Student: Which surface of the target, a bacterial YjzC family protein, does this nanobody cover? Here are the sequences.

Target: MTTATTVGARRKTGETCPVSGRWRFDGYLDGSSSPPPRPEEKEIPLSKGETFPPIRSSGKACWWKLVQRI

Starting nanobody: EVQLVESGGGLVQAGGSLRLFCAASGFTISDYNMAWLRQAPGKRREWVAYISHIGNTNYADSVRDRFTISRDNAKNTVSLQMNSLKPEDTAIYFCAAASPDPYSFINSRGDAEHWGQGTQVTVSS

Co-folded model of the target and the binder:
């Protein structure tokens, strides 16, 4: 059982996913709010060991927040 | 027919450099986000470098500052310059193309529209 990563943890584009779960967009790394991600891009499933992606439509790096472990 | 074909892989000593190339045919890359992914033995395929259709670049932390992705829309190619190579960079490297449409992702799940066959990079100590 992974004990270091809980719901609400944040990781950024380029980091390795520490725990399988659903991860939600939590703002761009550059501090901007533009362009807003499309609704389909705001939450992704990501498995432990995968690399956090950028937002596809903008190509911009972002924070991802764990909302549910799987 | 649509193809992505990788080249430039091989055997290299740790600390060395390689440059990978990805040539696209049957479509133009200018409207696509392009990426390099890699799969090491026994590991999940992971993206390592990404360049959007408008030129934004993103790198996995494991390769940041060592790898550089670039695109040449006129030649319909993407390249990956790999410097300061380490044994842990040993993997099959894949080129992938995905529409910036938000219903498509470049990730280990195969969400890209087009994939290359891969090229082996082996880094010896």
């Amino acid at each position: 059982m992974t004990t270091a990563t809980t719901v609400g943890a944040r990781r950024k584009t380029g980091e390795t996913c520490p725990v399988s779960g659903r991860w939600r967009f939590d703002g761009y790394l550059d501090g901007s709010s533009s362009p807003p991600p499309r609704p389909e891009e705001k939450e992704i499933p990501l498995s432990k060991g995968e690399t956090f992606p950028p937002i596809r439509s903008s190509g911009k790096a972002c924070w991802w927040k764990l909302v549910q472990r799987i | 027919e649509v193809q992505l074909v990788e080249s430039g892989g091989g055997l290299v000593q740790a600390g060395g450099s390689l440059r990978l190339f990805c040539a696209a045919s049957g479509f133009t890359i200018s409207d696509y986000n392009m990426a390099w992914l890699r799969q090491a033995p026994g590991k999940r395929r992971e993206w390592v470098a990404y360049i959007s259709h408008i030129g934004n670049t993103n790198y996995a932390d494991s390769v940041r500052d060592r790898f550089t992705i670039s695109r040449d829309n006129a030649k319909n190619t993407v390249s990956l310059q790999m410097n300061s190579l380490k044994p842990e960079d040993t993997a099959i490297y894949f080129c992938a193309a995905a529409s910036p449409d938000p219903y498509s992702f470049i990730n280990s799940r195969g969400d890209a529209e087009h994939w290359g066959q891969g090229t082996q990079v082996t880094v010896s100590s």

Tutor: It covers several short strands and their neighbouring loops. Numbering runs sequentially along each chain, without an antibody scheme. The binder's framework residue W47 lies against target T13, G14, T51, F52 and P53. CDR2 meets the target loop around P54 and G59, CDR1 bonds to the backbone of target R56, and CDR3 reaches target R38, E40 and E50. All structures and outcomes here are computed predictions, untested by experiment. Each trial mutates the best design so far, called the parent.

Student: The first trial makes P102S and Y103P in CDR3. The proline rests against target R38 and E41, the tyrosine against target E40. Does the pair favour binding?

Tutor: It is predicted to favour binding, and becomes the parent. Binder S102 makes a backbone hydrogen bond to target R56, and P103 still touches target E40. Binder D101 gains a salt bridge to target R38, while R109 loses its bond to target S47. Moving the proline may reshape the loop to suit both arginines.

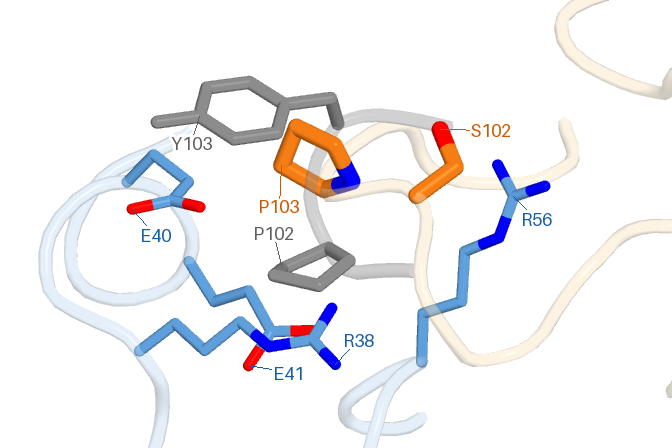
P102S and Y103P near target R38, E40, E41 and R56, with old side chains gray, new ones orange and target residues blue. In every panel, a dashed line is a polar contact in that particular model; the text goes by what most predictions agree on, which may be fewer bonds.

Student: D101Q and S102E replace those partners of target R38 and R56. Does this variant outperform the parent?

Tutor: No, predicted binding is on par. Binder Q101 keeps a backbone bond to target R38 without the salt bridge, and E102 only grazes the arginines. The lost interactions seem dispensable.

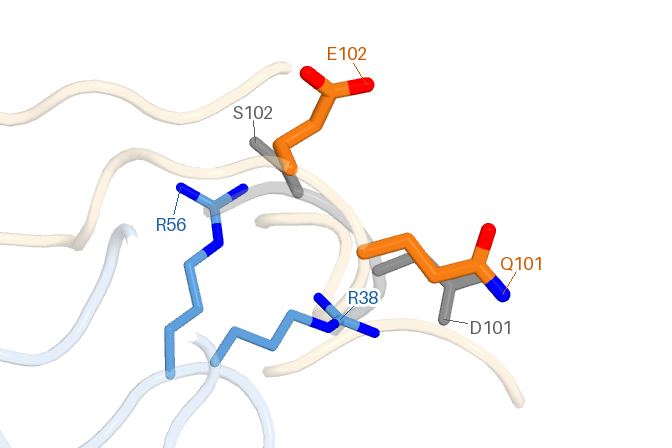
D101Q and S102E beside target R38 and R56.

Student: In CDR2, Y50 and N58 both touch target P54, and the asparagine also meets target T13 and bonds to the G59 backbone. Should Y50E with N58W be avoided?

Tutor: Yes, predicted binding drops. No reliable pose emerges, so contacts cannot explain why. Losing a ring against proline or adding bulk nearby could each be responsible.

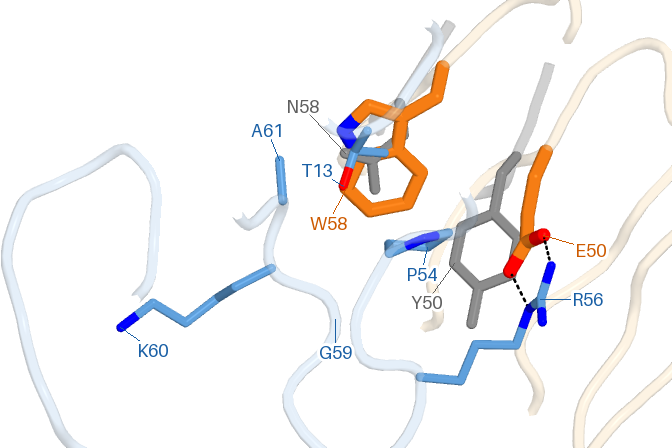
Y50E and N58W with target T13, P54, G59 and nearby residues.

Student: Binder A98 grazes target R56, and binder S104 bonds to it through the backbone. Do A98Q and S104D improve complementarity?

Tutor: No, modelled binding is about the same. Both new residues merely brush that arginine, so a nearby negative charge does not guarantee a salt bridge.

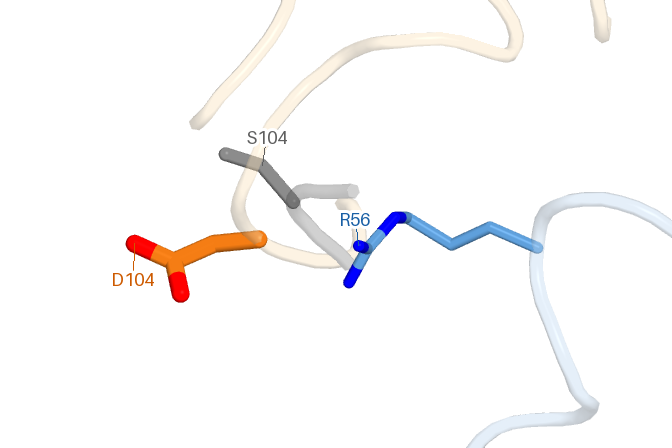
S104D beside target R56.

Student: A98D changes that alanine again, and R109P replaces the binder's salt-bridge partner for target E50. Is that favourable or unfavourable?

Tutor: Neither, by prediction. Binder D98 forms a salt bridge with target R56, while P109 has no lasting contact. One bridge may offset the other.

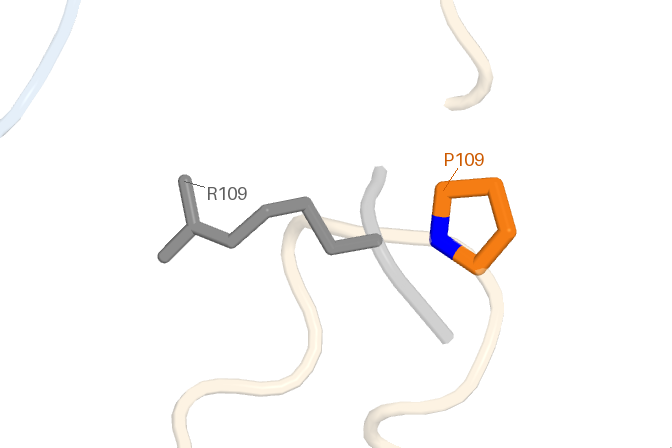
R109P, with the old binder laid onto the new pose and no target residue close enough to draw.

Student: Does D31N with S104V beat the parent? D31, in CDR1, has no stable contact, and S104 has its backbone bond to target R56.

Tutor: No, they are predicted to bind similarly. Binder N31 stays out of contact and V104 skims the arginine, again suggesting that this bond matters little.

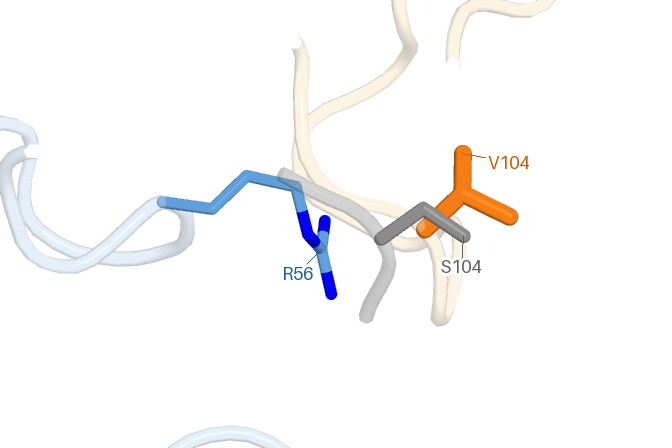
S104V beside target R56.

Student: Binder P103 lies against target E40, and binder N107 hardly reaches target E50. Should I avoid P103R with N107H?

Tutor: Not necessarily; the pair is predicted to be neutral. The new arginine touches target E40 without a salt bridge, and the histidine hydrogen-bonds to target E50. Such a bond may only repay the cost of displacing water.

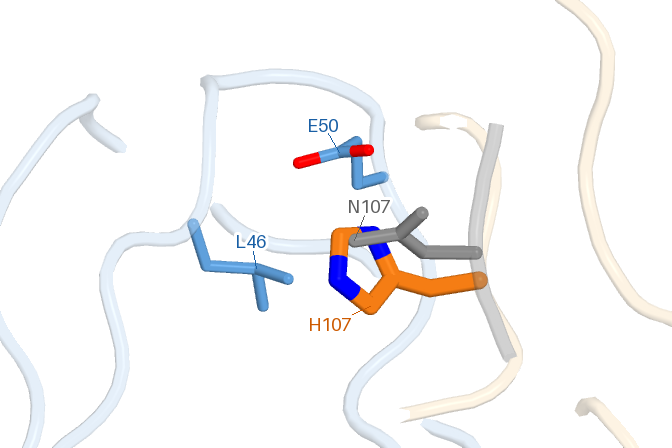
N107H near target L46 and E50.

Student: Do S104G and F105Y improve the fit? The serine bonds to target R56, and the phenylalanine sits among target E41, I44, P53, I55, R56 and W64.

Tutor: Yes, predicted binding improves greatly, and both are carried forward. Binder Y105 lies against target I44, P45, L46 and P53 and hydrogen-bonds to the P45 backbone, while G104 only brushes target R56. The hydroxyl probably anchors the ring, and glycine may let the loop settle, though neither mutation is tried alone.

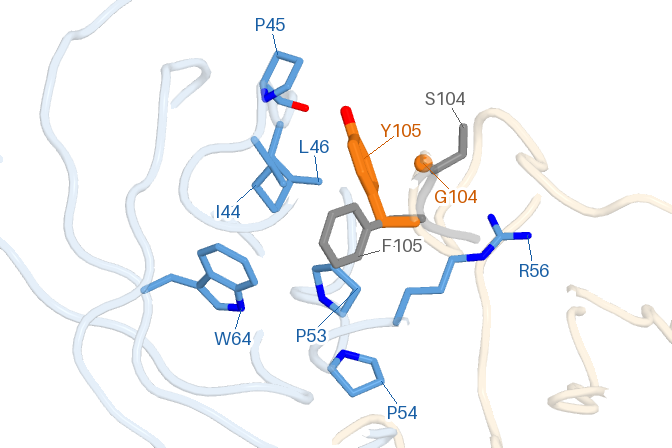
S104G and F105Y among target I44, P45, L46, P53, R56 and their neighbours.

Student: In CDR2, I54 grazes target S58 and N56 bonds to its backbone. How do I54V and N56Y affect binding?

Tutor: They favour it in the prediction, giving a new parent. Binder V54 makes no lasting contact, while Y56 rests on target K60. An aromatic face suits lysine's long hydrocarbon stem, which may explain the pair's gain.

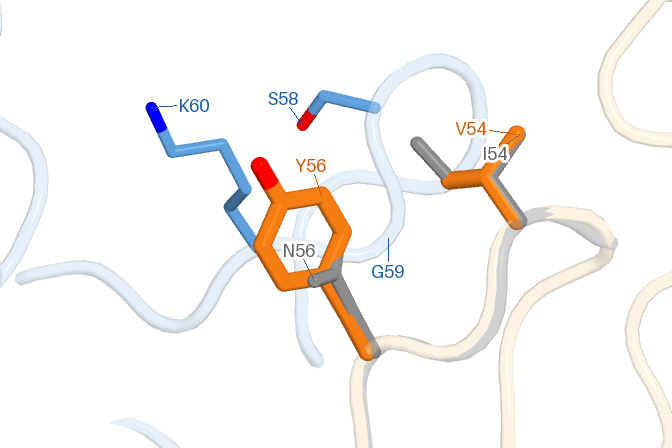
I54V and N56Y near target S58, G59 and K60.

Student: Y56V replaces that ring on target K60. P100D replaces a CDR3 proline that touches target S57 and bonds through its backbone to target R38. Does this outperform the parent?

Tutor: No, it is predicted to bind far worse. Binder V56 touches target G59 instead, and D100 gains a salt bridge to target R38. Target R56 picks up contacts with binder G104 and Y105 but loses its bonds to binder P103, D111 and E113. The proline may have held CDR3 in shape, and losing the ring could add to the cost.

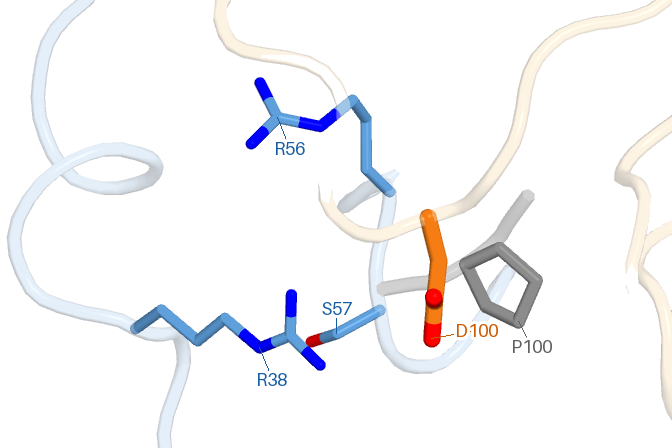
P100D near target R38, R56 and S57.

Student: Target R56 has a backbone bond from binder S99 and a salt bridge with binder E113. Are S99D and E113D best avoided?

Tutor: Yes, together they lower computed binding. Both interactions survive, but binder P100 loses its bond to target R38. The added charge or the shorter acid may distort the loop.

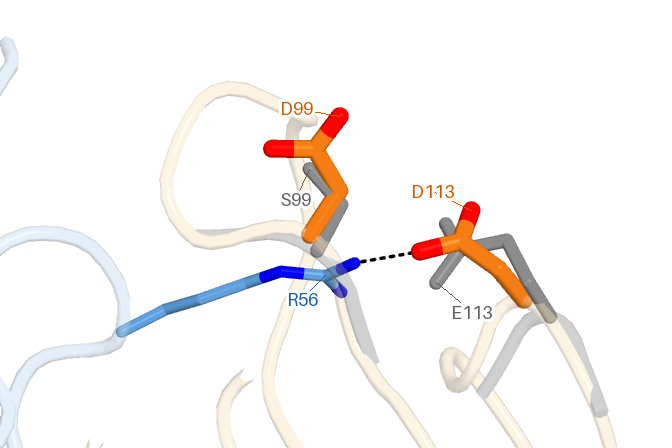
S99D and E113D around target R56.

Student: Binder S99 and P103 both offer their backbones to target R56. Do S99Q and P103N make a better match?

Tutor: No, predicted binding worsens. Both bonds remain, binder N103 also bonds to target R38 and touches E40, and binder Y105 gains contact with target L46. These contacts do not explain the loss.

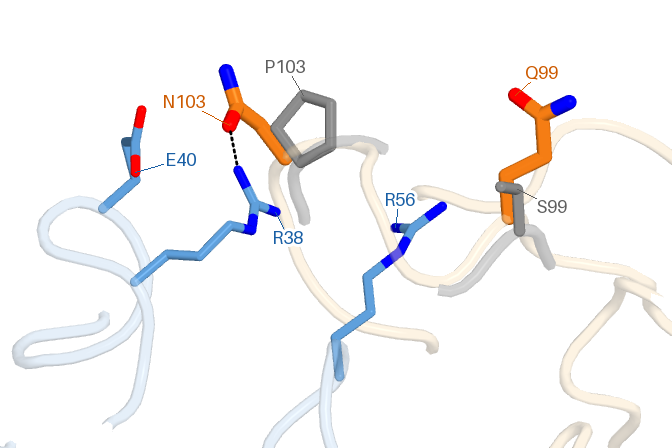
S99Q and P103N near target R38, E40 and R56.

Student: Binder Y56 rests on target K60, while binder N58 meets target T13, P54 and the G59 backbone. Do Y56H and N58F help or hinder?

Tutor: They are predicted to hinder binding severely. The histidine only skims target G59 and K60, while the phenylalanine spreads over target T13, P54 and G59 to A61 without the hydrogen bond. Binder W47 and S52 gain bonds, but the framework loses packing against target G14, E50 and P54. Bulk at binder position 58 may shift the whole nanobody, consistent with the trial containing N58W.

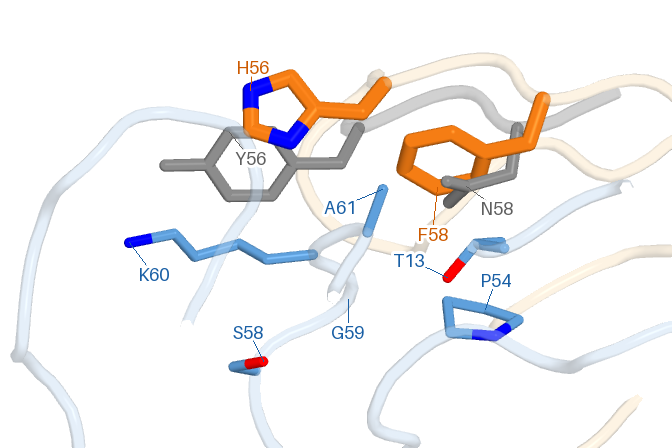
Y56H and N58F near target T13, P54 and S58 to A61.

Student: At the same binder positions, does Y56R with N58S do better than the parent?

Tutor: No, expected binding is comparable. The new arginine lies along target G59 and K60 and bonds to the target S58 backbone, while the serine makes only faint contact. The asparagine's bond therefore seems replaceable, perhaps because the arginine compensates.

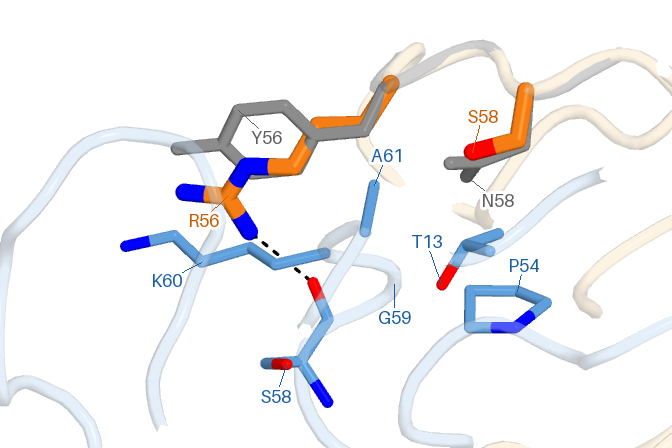
Y56R and N58S near target T13, P54 and S58 to A61.

Student: Binder D101 now only grazes target R38, and the backbone of binder S102 bonds to target R38 and R56. Should D101E with S102G be avoided?

Tutor: Not necessarily; predicted binding holds level. The glutamate stays marginal and glycine keeps both bonds, which apparently need no side chain.

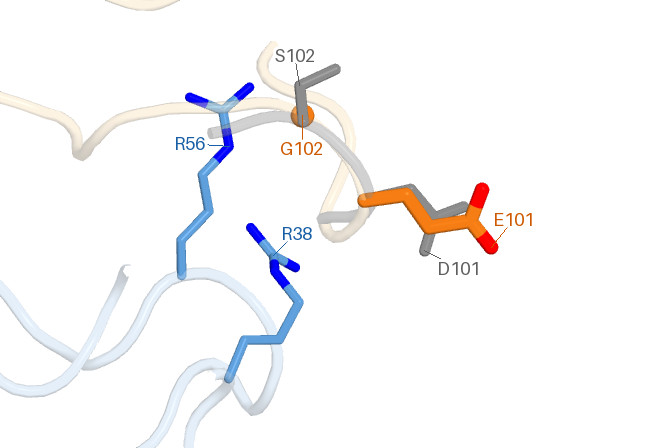
D101E and S102G beside target R38 and R56.

Student: Do A98E and P103Q improve complementarity? The alanine brushes target R56, and the proline's backbone bonds to it.

Tutor: No, modelled binding worsens. Binder E98 gains a salt bridge to target R56, but Q103 loses its bond, as do binder S99 and P100, and binder Y105 leaves target P53. Earlier variants with A98D or P103R are tolerated, so this particular pair may disturb the loop as it now sits.

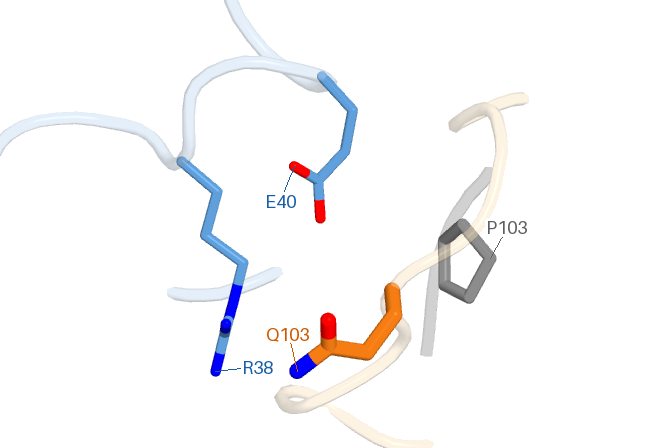
P103Q near target R38 and E40.

Student: D101Q changes the acid grazing target R38, and Y105D replaces the ring meeting target I44, P45 and P53. Does that favour binding?

Tutor: It strongly disfavours predicted binding. Binder Q101 gains a backbone bond to target R38, but D105 retains only the contact with target P53. Since D101Q appears earlier in a neutral pair, the likelier cause is a short, charged group on a hydrophobic patch.

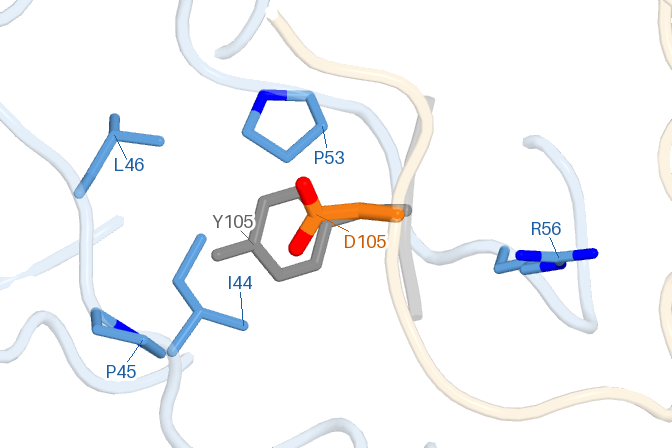
Y105D near target I44, P45, L46, P53 and R56.

Student: Binder T57 has no stable contact, and binder D111 bonds through its backbone to target R56. Does T57I with D111G outperform the parent?

Tutor: No, it is predicted to be on par. The isoleucine stays out of contact, the glycine keeps the bond, and binder G104 gains one to the same arginine. The aspartate side chain seems unnecessary.

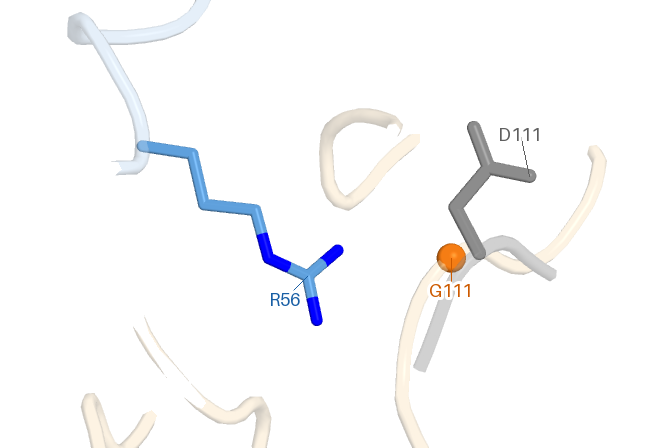
D111G beside target R56.

Student: Which design is best overall?

Tutor: The one carrying I54V, N56Y, P102S, Y103P, S104G and F105Y. It is predicted to bind far better than the start, with a confidently modelled interface.

Final nanobody: EVQLVESGGGLVQAGGSLRLFCAASGFTISDYNMAWLRQAPGKRREWVAYISHVGYTNYADSVRDRFTISRDNAKNTVSLQMNSLKPEDTAIYFCAAASPDSPGYINSRGDAEHWGQGTQVTVSS

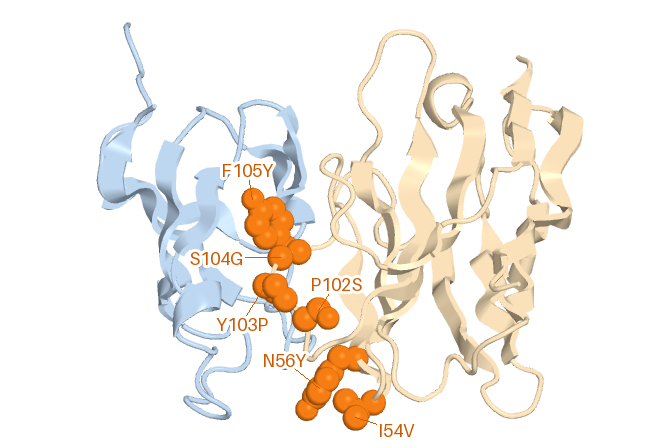
The final complex, with the target pale blue, the binder pale orange and side chains that differ from the start as orange spheres.

Student: What does this target want from a binder?

Tutor: The predictions favour tyrosine at binder 105, covering target I44 and P53 and bonding to the P45 backbone, with glycine beside it at 104. They favour a CDR3 that presents its backbone to target R38 and R56, here through binder S99, P100, S102, P103 and D111, supported by a salt bridge from E113.

Binder W47, never varied, and Y50 provide aromatic packing around target P54. Binder 56 appears to suit a side chain long enough to lie on target K60, such as tyrosine or arginine, and binder 58 a small polar one.

The predictions argue against large rings at binder 58, aspartate at 105, and replacing S99 or P100, although each lesson comes from paired mutations. A new salt bridge seems a poor trade when it costs the loop its backbone bonds to the target's arginines.